# Mutating an antibody Fv against a DUF433 protein

How can an antibody satisfy a site where charged side chains lie among leucine, histidine and tyrosine, and loops expose backbone that needs hydrogen-bond partners? This was the problem posed by a DUF433 domain-containing protein from unclassified Halobacteriales. All structures and binding effects described here were computed, not measured.

Target sequence: MARSETDGRPIVRTEGTLGGDPRIEGTRIGVHHVVYPILEGEYSIEHMVTVTYPDLSERDVLSALAYYIEHREEVDRVRRENDRVPENAITGPEDLPPELRSE

Starting Fv: VH: EVQLQQSGAELVKPGASVKLSCTASGFSESDSGFHWVKQRPEQGLEWIGRINTETGNTKYDPKFQGKATITADTSSNTAYLQLSSLTSEDTAVYYCARGPDLEYWGQGTTLTVSS VL: DIVLTQSQKFMSTSVGDRVSVTCKASQNVLFPFAWYQQKPGQSPKALIYSATYRESGVPDRFTGSGSGTDFTLTISNVQSEDLAEYFCQQELGGLSTFGGGTKLEIK

Backbone model:
Amino acid sequence: MARSETDGRPIVRTEGTLGGDPRIEGTRIGVHHVVYPILEGEYSIEHMVTVTYPDLSERDVLSALAYYIEHREEVDRVRRENDRVPENAITGPEDLPPELRSE
Amino acid sequence: EVQLQQSGAELVKPGASVKLSCTASGFSESDSGFHWVKQRPEQGLEWIGRINTETGNTKYDPKFQGKATITADTSSNTAYLQLSSLTSEDTAVYYCARGPDLEYWGQGTTLTVSS
Amino acid sequence: DIVLTQSQKFMSTSVGDRVSVTCKASQNVLFPFAWYQQKPGQSPKALIYSATYRESGVPDRFTGSGSGTDFTLTISNVQSEDLAEYFCQQELGGLSTFGGGTKLEIK
Repeated sequence: MARSETDGRPIVRTEGTLGGDPRIEGTRIGVHHVVYPILEGEYSIEHMVTVTYPDLSERDVLSALAYYIEHREEVDRVRRENDRVPENAITGPEDLPPELRSE
Repeated sequence: EVQLQQSGAELVKPGASVKLSCTASGFSESDSGFHWVKQRPEQGLEWIGRINTETGNTKYDPKFQGKATITADTSSNTAYLQLSSLTSEDTAVYYCARGPDLEYWGQGTTLTVSS
Repeated sequence: DIVLTQSQKFMSTSVGDRVSVTCKASQNVLFPFAWYQQKPGQSPKALIYSATYRESGVPDRFTGSGSGTDFTLTISNVQSEDLAEYFCQQELGGLSTFGGGTKLEIK
């Protein structure tokens, strides 16, 4: 399938940018930053490109949505990994099982 | 490889104007514009505004409308911050920054407004 | 105008501790959100962009979290060199504002 010049920018992965997560080429904006606000009903495509990310086009947003449709598991994993609490979070006297704490 | 070099310290009188400069090296012409940030002694950071070097378009925090004018010379990769009608409230360090998310910062230029 | 509030201006901690710097936005800013470190006598240094991603060269002990209105910079295993002021920043709509800053002292 030939890509048109009127298409949105391609989705790329680059080590060292967004931790290698899929993003819109030429930006530090990930697919997960765009698709979930729209899919969860909080924002329109127009709002994303006029308010949230004014440097994106509507075609860029459509490219991210198309990528999500074809790569759901990958993008959902990226979202989950970005929502979780920092790893190795020791919140008190060592990260011990509850029965070993001095309380 | 990326550098932002700012002009030297300035000592000026109230009511004057001053023009600060920031020269970029190691950046692509299509990467980003320039931002200017003010920091008064023992105070936080205040974003002044930005210029998109590809279009020449500027945006300013409303507090700096009429005080600050941001321009750029793309042939020299240099941005300028002009401050008018200087008062003691303009005494501060002024930083330029560049990159998608203010990734790179200059060394700062100290401006002192004193009689 | 979007206001960023860092409710604690000063925080004190010890080497090896875990500390969290918080920032609350007056309205939903989604992901265009960043954290900066400024050590005494130095220019600000970018730490976190897009709320959760570390800039190149930033140690793993610095973690950004949050979205929308409530954002946190967590420093685990605090080191003496983490003595600095920490600023949050939002960039929604191409207009930027900074939080008032949080000075971290290391005992």

HC and LC denote the antibody's heavy and light chains, each numbered sequentially. The starting Fv was the current lead until a variant outranked it.

## Trial 1: LC L30P/Y53M/G94N

LC L30 rested against target Y43 and T52, and LC G94 grazed target P54. LC Y53 packed against target L18 and H33 and hydrogen-bonded to target D21, H32 and N82. Predicted binding was far weaker, with no reliable pose. Losing the tyrosine's bonds or constraining a loop with proline may have contributed.

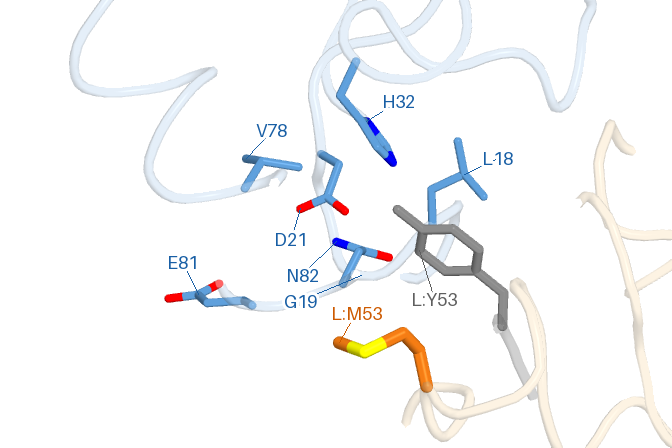
LC Y53M near target L18, D21, H32 and N82, with the old side chain gray, the new one orange and target residues blue. Dashes in these pictures mark polar contacts in a single prediction; the text counts only contacts that most of the models share.

## Trial 2: HC P100D and LC Y53F

HC P100 lightly touched target R28, while LC Y53 carried the hydroxyl that phenylalanine lacks. The variant ranked far worse. Its placement was uncertain, leaving the roles of the new charge and the missing hydroxyl unresolved.

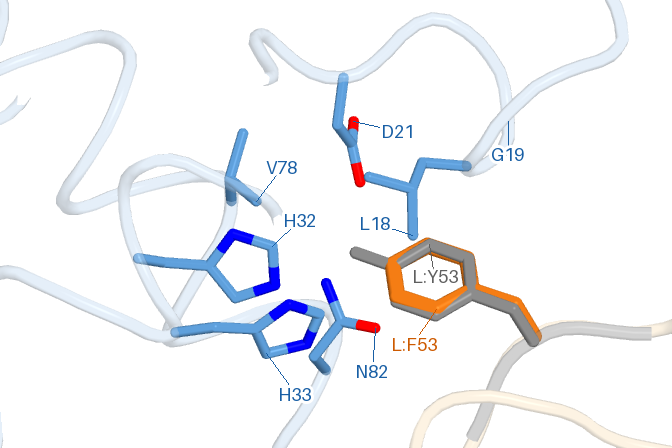
LC Y53F, laid onto the earlier pose, near target L18, D21, H32 and N82.

## Trial 3: HC E103Q and LC Y49I

HC E103 formed a salt bridge with target R28. Framework residue LC Y49 lay against target L18 and R28 and hydrogen-bonded to that leucine's backbone. The pair was computed to be highly unfavorable. No dependable pose emerged, plausibly because the arginine lost both an acidic and an aromatic partner.

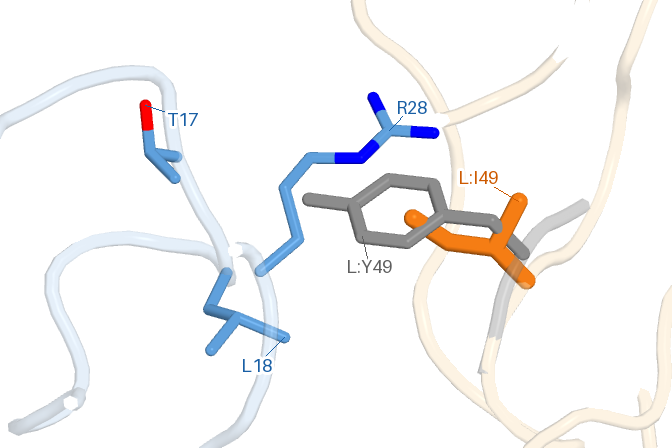
LC Y49I, laid onto the earlier pose, beside target T17, L18 and R28.

## Trial 4: LC F31Y/Y53L

Both original rings contacted target H33, and LC Y53 also reached the polar patch around target D21. Predicted binding was sharply reduced, and the complex was poorly defined. Leucine cannot supply tyrosine's hydrogen bonds, though its effect was not isolated.

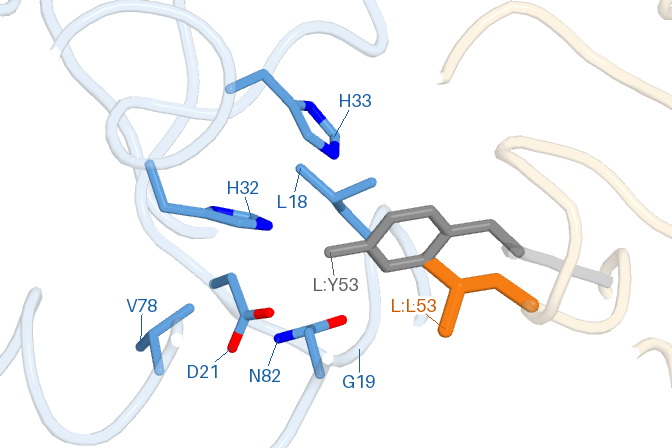
LC Y53L among target L18, D21, H32, H33 and N82.

## Trial 5: LC Y49D/L92Q

LC Y49 spanned target L18 and R28, and LC L92, in CDR-L3, covered target V51 and T52. This combination ranked far worse and gave no trustworthy pose. Both polar replacements probably sacrificed nonpolar packing.

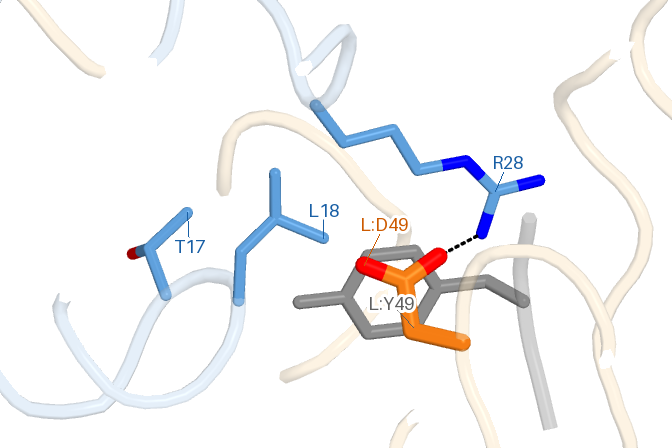
LC Y49D beside target T17, L18 and R28.

## Trial 6: LC Y49W/S50A

LC Y49 bonded to the target L18 backbone, while neighboring LC S50 skimmed target R28 and H33. Much weaker binding was predicted. The Fv could not be placed reliably, perhaps because tryptophan is bulkier and lacks tyrosine's hydroxyl.

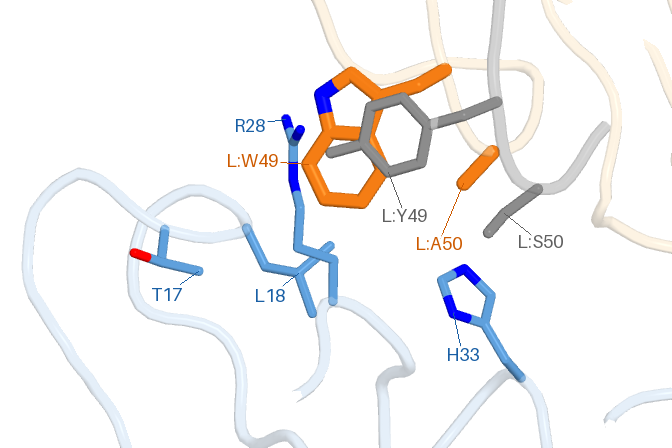
LC Y49W/S50A with target T17, L18, R28 and H33.

## Trial 7: LC N28V/Y49I/G94N

LC N28 hydrogen-bonded to target Y43, LC Y49 engaged target L18 and R28, and LC G94 brushed target P54. The mutations were computed to be strongly unfavorable, without a credible pose. Every LC Y49 replacement had accompanied a large loss, suggesting that this tyrosine mattered, although it was never mutated alone.

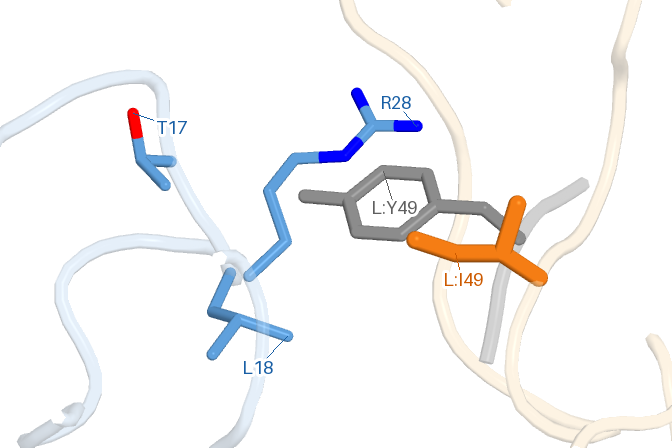
LC Y49I, superimposed on the earlier pose, near target T17, L18 and R28.

## Trial 8: LC L92D/G94E

Acids replaced LC L92, which contacted target V51 and T52, and LC G94, which grazed target P54. Predicted binding was reduced. LC D92 hydrogen-bonded to target Y43 and T52, but the pose shifted, breaking the bonds from LC G93 to target V51 and from LC N28 to target Y43. The new bonds apparently did not repay those losses.

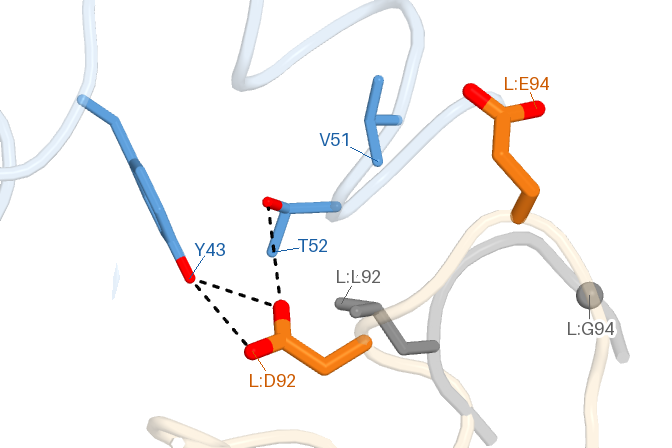
LC L92D/G94E near target Y43, V51 and T52.

## Trial 9: HC E54D and LC P32L/Y53F

HC E54 had no persistent target contact, LC P32 leaned on target Y53, and LC Y53 bonded to target D21, H32 and N82. The variant ranked better and became the current lead.

In a shifted pose, LC F53 packed against target L18 without the former hydrogen bonds. LC L32 and F31 both met target Y53, and HC P100 settled against target R28. Since LC Y53F also appeared in trial 2, the benefit may have depended on repacking around LC L32.

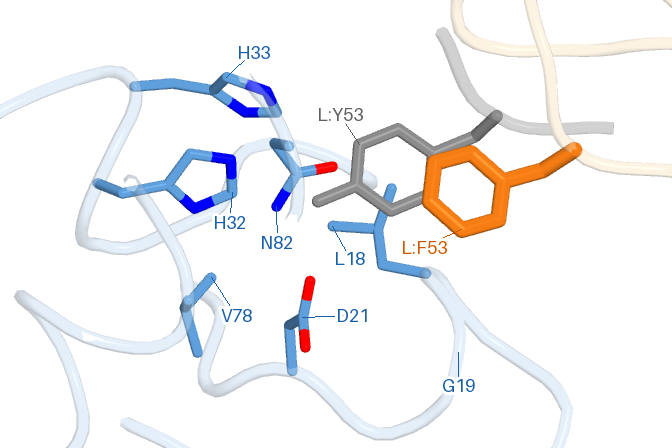
LC Y53F near target L18, G19, D21 and N82.

## Trial 10: HC G33F/P100D

HC G33, in CDR-H1, made no steady contact, while HC P100, in CDR-H3, lay against target R28. Predicted binding was improved, and both mutations were carried forward.

HC F33 reached target D55, whereas HC D100 only brushed target G26, T27 and R28, making the added ring the likelier contributor. The current lead now contained both mutations from trial 2, so their effect appeared to depend on the surrounding sequence.

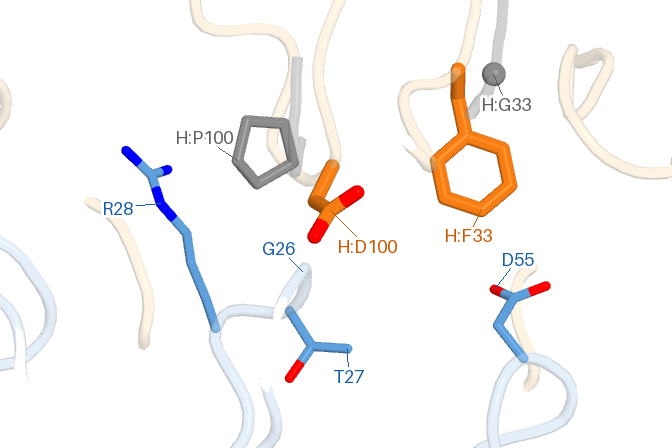
HC G33F/P100D with target G26, T27, R28 and D55.

## Trial 11: HC D100W and LC F31H

HC D100 sat loosely by the target R28 loop, and LC F31 contacted target H33 and Y53. Stronger predicted binding made this variant the current lead.

HC W100 spread across target T27, R28, I29 and D55. LC H31 kept the old ring's packing partners and hydrogen-bonded to both. The broad indole, the polar imidazole or both could explain the gain.

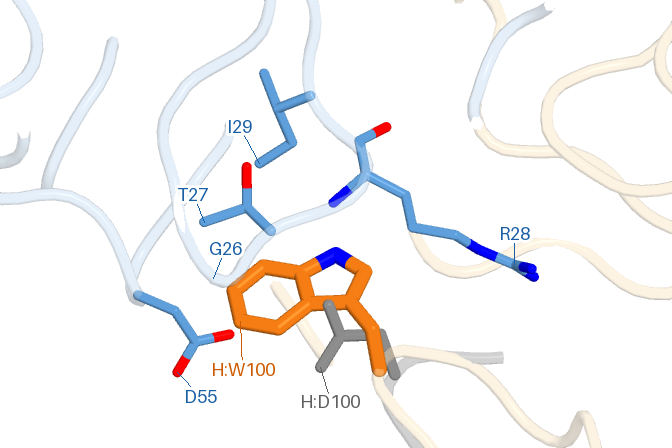
HC D100W beside target T27, R28, I29 and D55.

## Trial 12: LC L30W/L92V/G94Y

LC L30 now only skimmed target Y43, T52 and Y53, LC L92 packed against target T52, and LC G94 grazed target P54. The result ranked far worse than the current lead. No convincing pose was found; the large rings may have crowded the interface, or CDR-L3 may have needed glycine's flexibility.

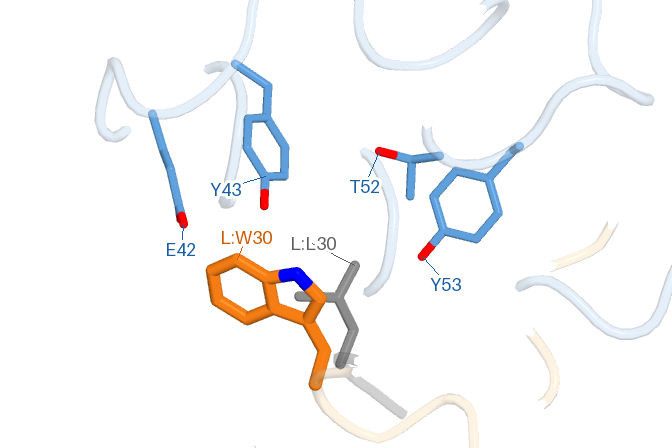
LC L30W, laid onto the earlier pose, near target E42, Y43, T52 and Y53.

## Trial 13: LC F53Y/L92I

LC F53 rested on target L18 and G19, and LC L92 on target T52. Predicted binding was essentially unchanged, so the current lead stayed.

The restored tyrosine again bonded to target D21, H32 and N82, but LC H31 lost its hydrogen bonds and LC I92 made only glancing contact. Gains and losses seemingly canceled.

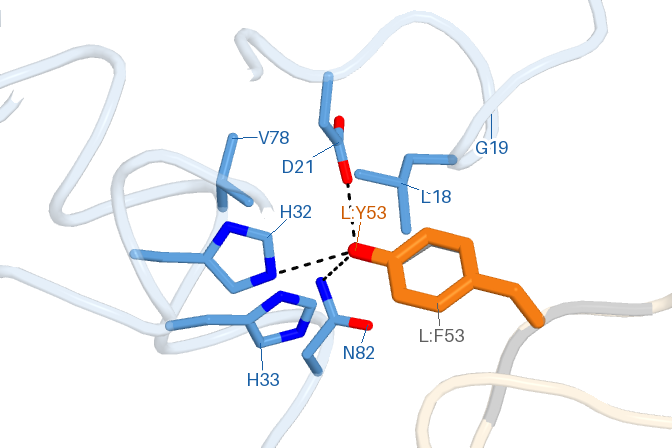
LC F53Y, with the old binder laid onto the new pose, near target L18, D21, H32 and N82.

## Trial 14: HC D31H/F33Y and LC H31I

HC D31 formed a salt bridge with target R9, HC F33 contacted target D55, and LC H31 bonded to target H33 and Y53. Together, the mutations were computed to be very unfavorable.

The pose moved, and HC Y33 gained a hydrogen bond to target D55. Losing the salt bridge and the LC H31 hydrogen bonds probably outweighed it.

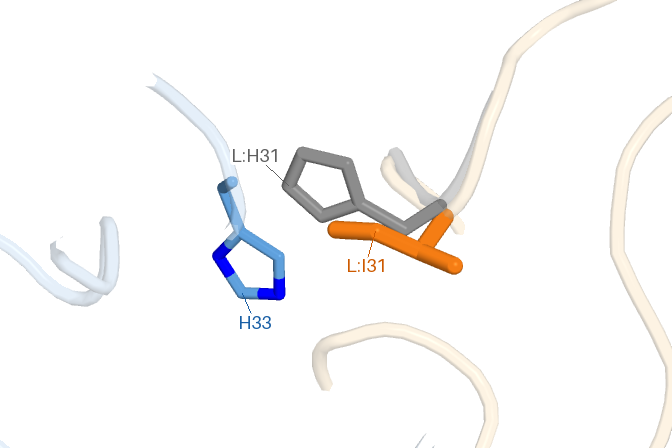
LC H31I beside target H33, with the old binder laid onto the new pose.

## Trial 15: LC H31Y/F53R

LC H31 bridged target H33 and Y53, while LC F53 covered target L18 and G19. Predicted binding was weaker.

LC R53 formed a salt bridge with target D21 and hydrogen bonds to target N82 and the L18 backbone. LC Y31 bonded to target Y53 but not target H33. These contacts did not clearly explain the decline, though partly burying arginine can be costly.

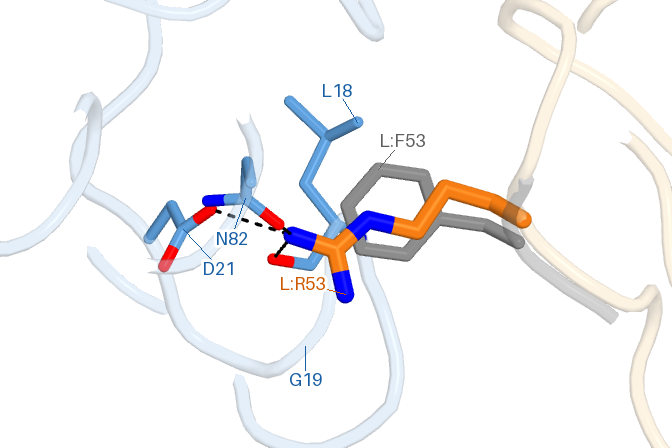
LC F53R near target L18, G19, D21 and N82.

## The resulting design

The best design came from trial 11. It carried HC G33F/E54D/P100W and LC F31H/P32L/Y53F, ranked far better than the start and had a confidently predicted interface.

Final Fv: VH: EVQLQQSGAELVKPGASVKLSCTASGFSESDSFFHWVKQRPEQGLEWIGRINTDTGNTKYDPKFQGKATITADTSSNTAYLQLSSLTSEDTAVYYCARGWDLEYWGQGTTLTVSS VL: DIVLTQSQKFMSTSVGDRVSVTCKASQNVLHLFAWYQQKPGQSPKALIYSATFRESGVPDRFTGSGSGTDFTLTISNVQSEDLAEYFCQQELGGLSTFGGGTKLEIK

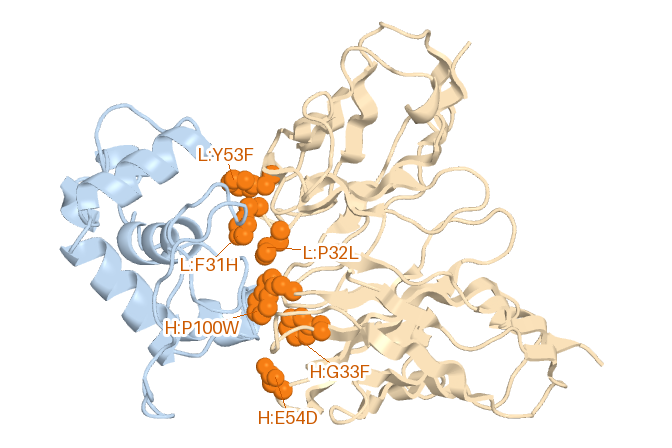
The final complex, with the target pale blue, the binder pale orange and side chains that differ from the start as orange spheres.

## What this target wanted

The predictions favored surrounding target R28 with acids at HC D101, HC E103 and LC E55, and with rings at HC W100 and LC Y49. Target D55 took a salt bridge from HC R50 and aromatic packing from HC F33 and W100, while target R9 paired with HC D31.

Elsewhere they favored a small polar ring at LC H31 for target H33 and Y53, and nonpolar side chains at LC L32, F53 and L92 against target Y53, L18 and T52, respectively. LC G93 added a backbone hydrogen bond to target T52.

Although mutations were always tested in combination, the predictions argued against replacing LC Y49, making LC L92 polar, enlarging LC G94 or removing the acids that met target arginines. New hydrogen bonds did not guarantee stronger predicted binding when existing ones were lost.